Interviewer: An arginine stands on one of the target's helices, its charged tip and long stem beside a patch of hydrophobic residues. The target is an ABC transporter domain-containing protein from Micromonosporaceae, and the binder is a nanobody, numbered sequentially.

Target: MTPLLHARGITVRYGSLAALDGVDLRIADGERHALIGPNGAGKTTLLDVLGGRTRSGGGRVWLAGRDVTRLGPAARARRGIGRIHQRPAVWSTLTATENVLVAALPHAVRPAGWRPGARRRAAEHTAAALLARVGLGKLGATPAGQLAHGQRRQLEIAVALAGRPRLLLLDEPAAGLSAAEVGRLAEFLRVLPRAVGVLLVEHRLDLVYALCDTVTVLRDGRTLATGTPAEIRASGPVRQAYAEGVA

Starting nanobody: QVQLVESGGSLVQPGGSLRLSCAASGRTSIIDVMGWFRQAPGKEREFVAAISWIGGLTNYADSAKGRFTLSRDNTKNTVYLQMNSLKPDDTAVYYCAAGLWYLGSTDERWFSYWGQGTQVTVSS

How do they meet?

Designer: Every structure and outcome here is computed, so any claim about binding is a prediction. That arginine is the target's Arg133. The binder's CDR3 loop lays Leu100 and Trp101 against it, while Trp110 rests on the target's Pro193, Ala195 and Val196.

Interviewer: The first mutant has I54S in CDR2 and S112D in CDR3. Ile54 grazes the target's His125, and Ser112 its Val191. What happens?

Designer: The pair is expected to hurt, so the start remains the running best. No reliable pose emerges. A charge beside hydrophobic Val191 may be unwelcome, but the edits cannot be separated.

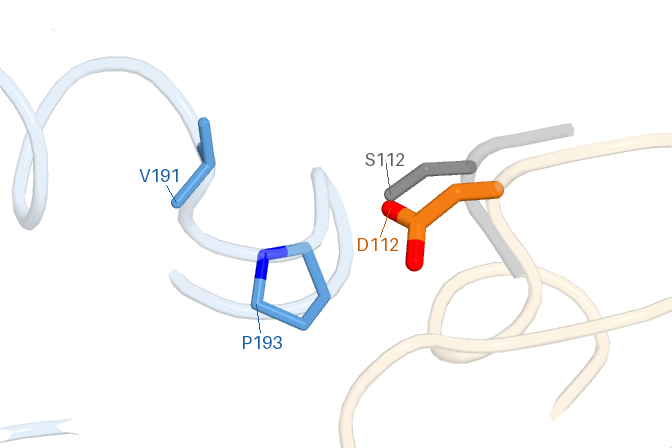
S112D near the target's Val191 and Pro193, with the old side chain gray, the new one orange and target residues blue. Dashes in these pictures mark polar contacts in a single prediction; the discussion ignores those that don't recur across predictions.

Interviewer: What about D32I in CDR1, with Y102R and R109V in CDR3? Asp32 brushes the target's Ala129 and Arg133, and Tyr102 its Thr126. Arg109 forms a salt bridge with the target's Asp29 and backbone hydrogen bonds with its Arg194 and Ala195.

Designer: This mutant underperforms in silico, and its placement is uncertain. Valine cannot form that salt bridge, which is one possible cost.

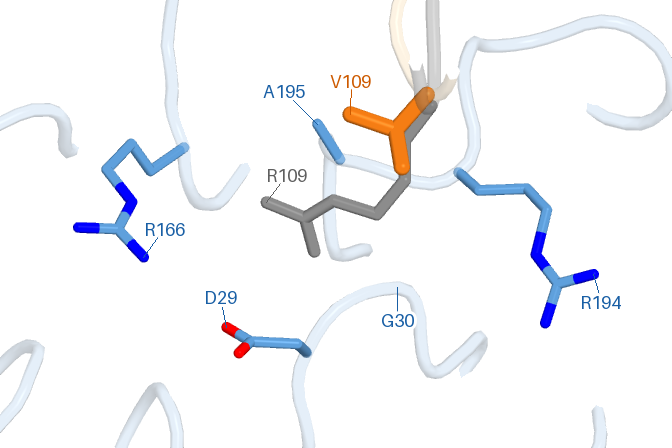
R109V with the target's Asp29, Arg166, Arg194 and Ala195.

Interviewer: Suppose Y102R comes with L57Y in CDR2 and G104A in CDR3. Leu57 leans on the target's Ala122, and Gly104 skims its Val109 and Arg164.

Designer: Those edits are expected to hurt. With no dependable pose, I can only suggest that another positive charge suits this arginine-rich surface poorly.

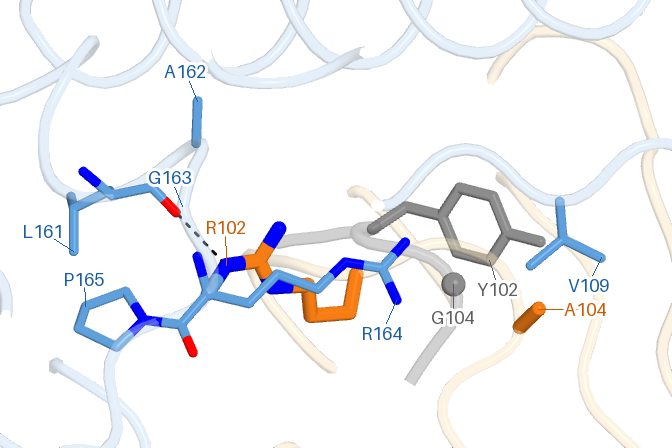
Y102R and G104A near the target's Val109, Leu161 and Arg164.

Interviewer: And I31V, L57N and Y102P? Ile31, in CDR1, lightly touches the target's Arg133, while Leu57 and Tyr102 meet its Ala122 and Thr126.

Designer: In silico, the combination underperforms the start and finds no convincing position. The modest original contacts don't explain why.

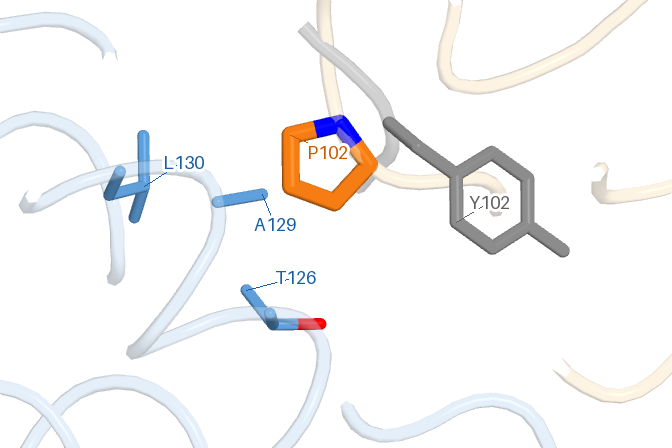
Y102P beside the target's Thr126, Ala129 and Leu130.

Interviewer: Take W101F with R109Y. Trp101 lies against the target's Leu130, Arg133, Leu161, Phe188 and Pro193, and Arg109 pairs with its Asp29.

Designer: Together they are expected to hurt, and the pose is unresolved. Shrinking a central ring while removing a charge pair might disturb both parts of the interface.

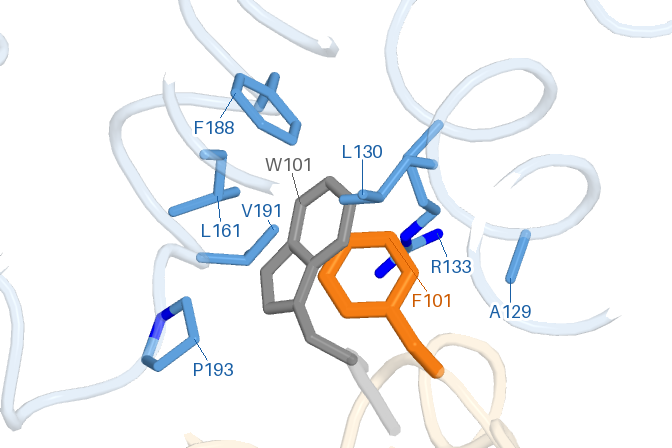
W101F among the target's Leu130, Arg133, Leu161 and Phe188.

Interviewer: How do L100I, S105R and R109F fare, all in CDR3? Leu100 rests on the target's Arg133 and Val191, Ser105 grazes its Arg164, and Arg109 reaches its Asp29.

Designer: The mutant underperforms in silico, without a trustworthy pose. It gives up the salt bridge and could put like charges together at Arg164, so either may contribute.

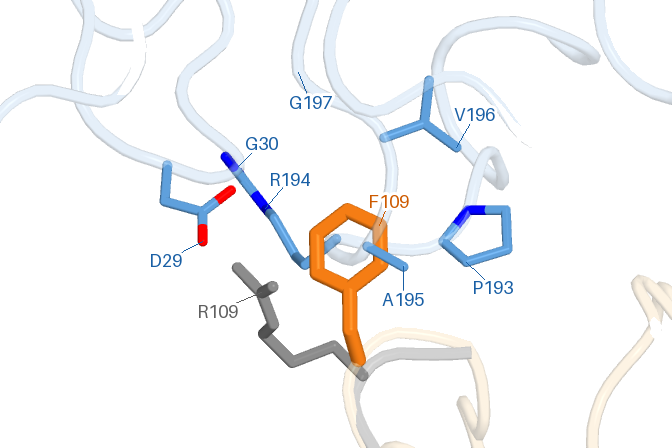
R109F overlaid on the earlier design's pose, near the target's Asp29, Arg194 and Ala195.

Interviewer: Consider L57T and S105T, where Leu57 contacts the target's Ala122 and Ser105 just reaches its Arg164.

Designer: This one outperforms the start in silico and becomes the running best, so both edits carry forward. Thr57 sits against the target's His125 and hydrogen bonds to it, while Thr105 leans on Arg164. Threonine offers both a hydroxyl and a methyl, which plausibly suits these partly polar neighbours. The binder's Asp32 and Tyr102 also settle against the target's Arg133 and Ala129. Arg109 loses its salt bridge, so that pairing appears dispensable here.

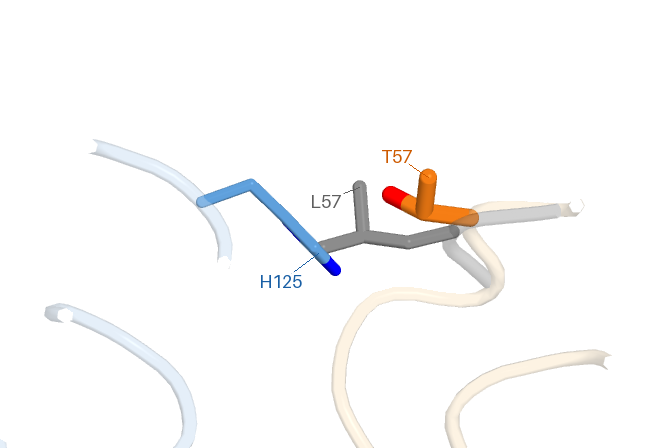
L57T beside the target's His125, with the old binder overlaid on the new pose.

Interviewer: From there, what of L103M and S112T in CDR3? Leu103 touches the target's Leu130 and makes a backbone hydrogen bond to its Arg164. Ser112 now brushes its Pro193.

Designer: They are expected to hurt badly, and no clear pose remains. Flexible methionine may fit beside Leu130 less snugly, though S112T could share the blame.

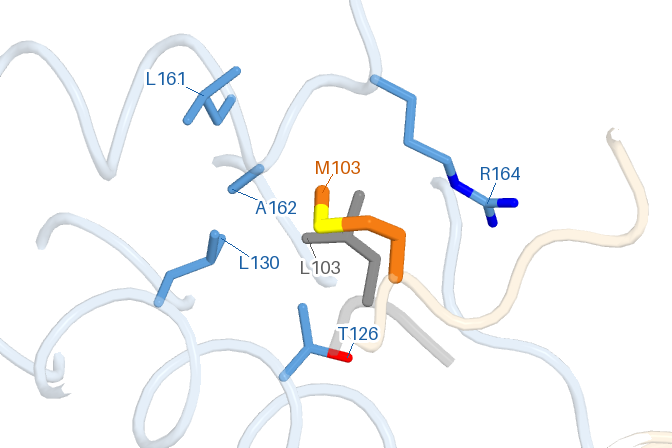
L103M near the target's Thr126, Leu130 and Arg164.

Interviewer: What about D32S and G104R? Asp32 lies against the target's Arg133, and Gly104's backbone hydrogen bonds to its Arg164.

Designer: In silico, this mutant falls far short of the running best and cannot be placed reliably. Removing a negative charge and adding a positive one may be costly among these arginines.

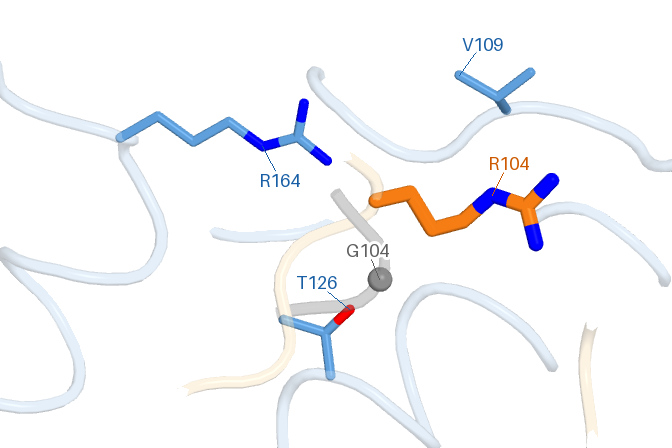
G104R with the target's Val109, Thr126 and Arg164.

Interviewer: Now S52T in CDR2, with L100Y and S112F. Ser52 skims the target's His125 and Ser112 its Pro193. Leu100 contacts its Val191 and makes a backbone hydrogen bond to its Arg133.

Designer: The set is expected to hurt greatly. The pose is uncertain, but the added aromatic rings might crowd the surface around Val191 and Pro193.

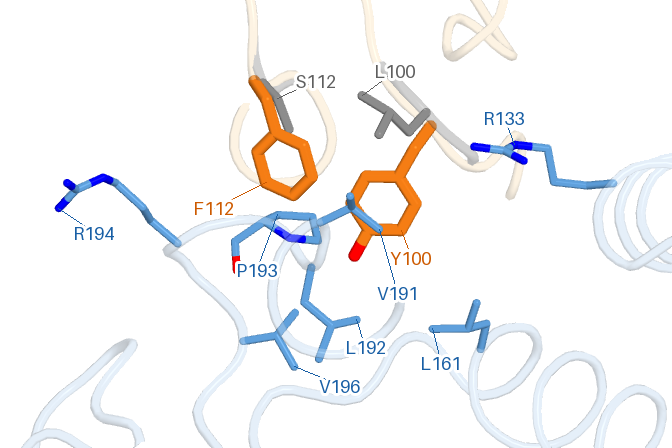
L100Y and S112F overlaid on the earlier design's pose, near the target's Arg133, Val191 and Pro193.

Interviewer: And G55P, L100F and L103A? Gly55, in CDR2, has no consistent target contact. Leu100 and Leu103 rest on the target's Val191 and Leu130, respectively.

Designer: That mutant underperforms by a wide margin in silico, with no credible pose. Phenylalanine may be too bulky and alanine too small, while proline could distort CDR2.

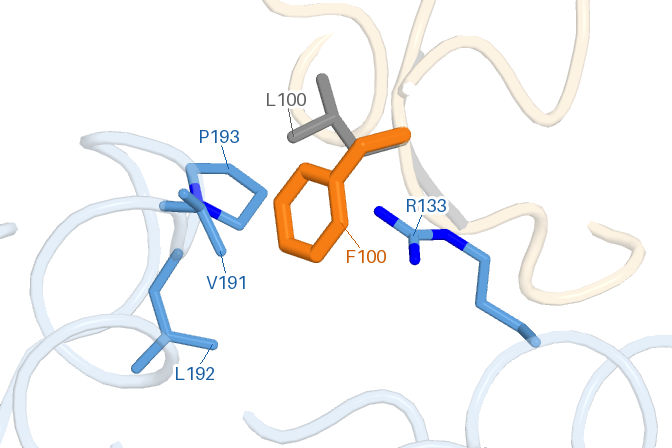
L100F overlaid on the earlier design's pose, beside the target's Arg133, Val191 and Pro193.

Interviewer: What if those leucines change through L100E and L103F, along with S52Q at the light contact with the target's His125?

Designer: These edits are expected to hurt severely, and the binder's position is unsettled. Glutamate brings charge to a hydrophobic contact, and phenylalanine may not fit beside the target's Leu130.

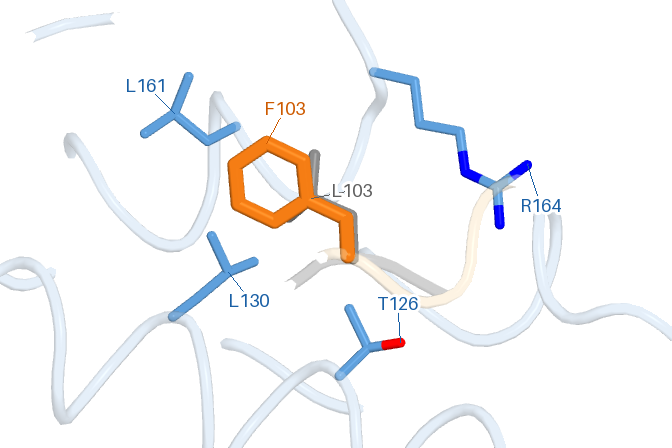
L103F among the target's Thr126, Leu130, Leu161 and Arg164.

Interviewer: Take T57I and W101I. Thr57 hydrogen bonds to the target's His125, and Trp101 now spans its Leu130, Arg133, Val134, Leu161 and Phe188.

Designer: The pair underperforms the running best in silico. Ile57 still touches His125 but has no hydroxyl to bond with it. Ile101 meets the target's Arg133, Phe188 and Pro193. The binder's Asp32, Tyr102 and Trp110 each lose contact with a neighbour, although Arg109's salt bridge returns. The looser fit may explain the result, but neither edit is isolated.

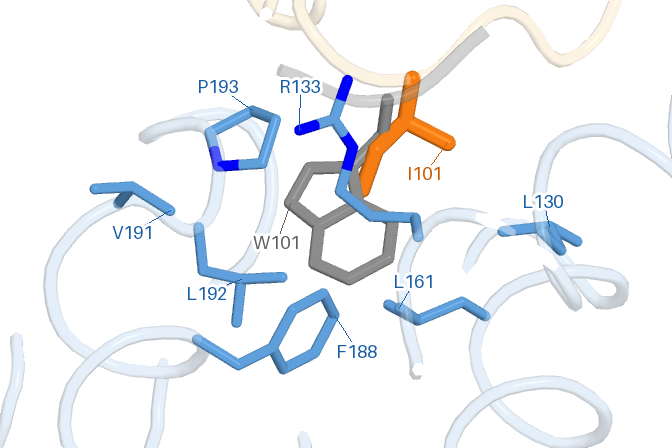
W101I with the target's Arg133, Leu161, Phe188 and Pro193.

Interviewer: How about L100P, W101I and L103I together? The old residues cover the target's surface from Val191 across Phe188 and Leu161 to Leu130.

Designer: This mutant far outperforms the running best in silico and replaces it, with all three edits kept. Pro100 retains the backbone hydrogen bond to the target's Arg133 and touches its Val191 and Pro193. Ile101 nestles against its Leu161 and Phe188. Ile103 contacts its Leu130 and Arg164, with backbone hydrogen bonds to Thr126 and Arg164. The binder's Arg27 and Arg109 gain salt bridges to the target's Glu187 and Asp29, while Thr57 loses its hydrogen bond.

Proline and branched isoleucines restrict backbone motion, so they may hold CDR3 in a shape that fits. Since W101I also appears in the previous mutant, its value may depend on its companions.

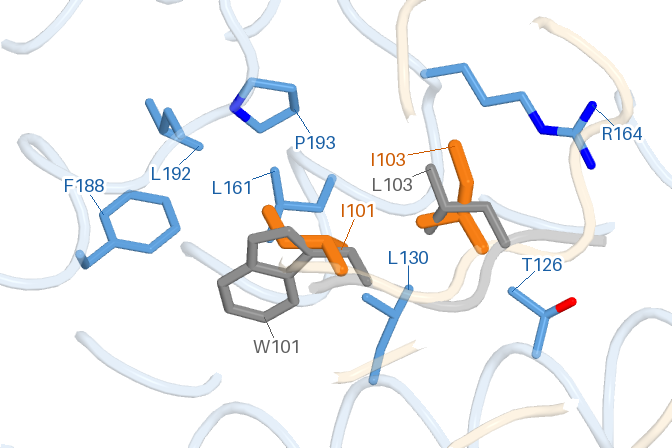
W101I and L103I near the target's Thr126, Leu130, Leu161, Arg164 and Phe188.

Interviewer: What do I101W, T105E and W110L do on that background? Ile101 meets the target's Leu161 and Phe188, and Thr105 grazes its Arg164. Trp110 covers its Leu161, Arg164, Pro165, Pro193, Ala195 and Val196.

Designer: They are expected to hurt a great deal, and no reliable pose survives. Leucine probably cannot cover Trp110's broad patch, and tryptophan at 101 may no longer fit the altered loop.

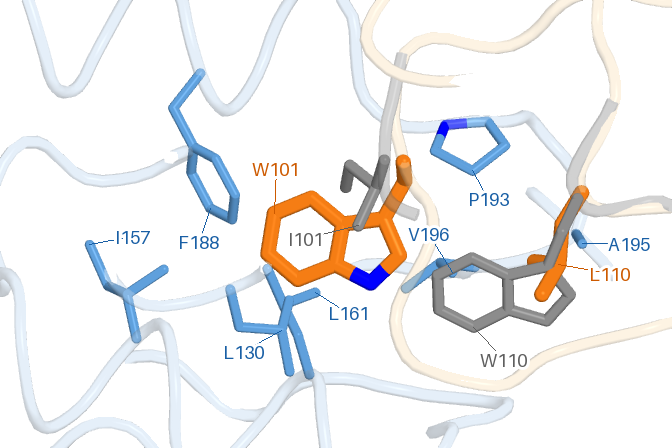
I101W and W110L overlaid on the earlier design's pose, near the target's Leu161, Phe188, Pro193 and Val196.

Interviewer: And I103V with G104R? Ile103 rests on the target's Leu130 and Arg164. Its backbone bonds to Thr126 and Arg164, and Gly104's to Arg164.

Designer: The mutant underperforms in silico. Val103 touches the target's Thr126, Leu130 and Arg164 but loses its backbone hydrogen bonds. Arg104 bonds through its backbone to Thr126 and Arg164, and reaches the target's Ala122. The shorter side chain or added positive charge may be responsible, but the contacts don't settle it.

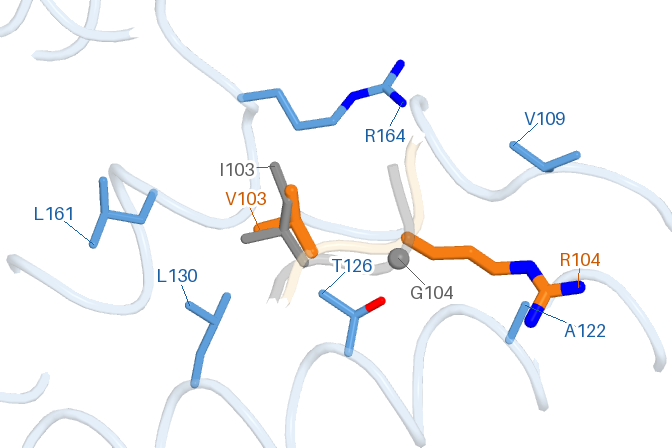
I103V and G104R with the target's Ala122, Thr126, Leu130 and Arg164.

Interviewer: Which design is best overall?

Designer: The one carrying L57T, L100P, W101I, L103I and S105T. It far outperforms the start in silico, with moderate confidence in its predicted interface.

Its sequence: QVQLVESGGSLVQPGGSLRLSCAASGRTSIIDVMGWFRQAPGKEREFVAAISWIGGTTNYADSAKGRFTLSRDNTKNTVYLQMNSLKPDDTAVYYCAAGPIYIGTTDERWFSYWGQGTQVTVSS

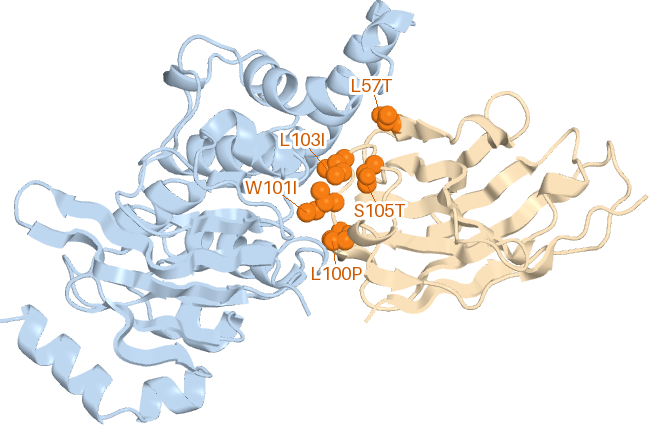
The final complex, with the target pale blue, the binder pale orange and side chains that differ from the start as orange spheres.

Interviewer: So what does this target want from a binder?

Designer: The predictions favor a compact, hydrophobic CDR3 stretch, taken as a set: proline at 100 by the target's Val191 and Pro193, isoleucine at 101 against its Leu161 and Phe188, and isoleucine at 103 against its Leu130. The loop's backbone supplies hydrogen bonds to the target's Thr126, Arg133 and Arg164, and Trp110 supplies a broad ring beside its Pro193.

Around that core, they favor the binder's Thr57 by the target's His125, Asp32 by its Arg133, and Arg27 and Arg109 opposite its Glu187 and Asp29. They disfavor mutants with aromatic or acidic residues at 100, arginine at 102, 104 or 105, or replacements for Arg109 or Trp110, though each of those warnings comes from edits made in combination.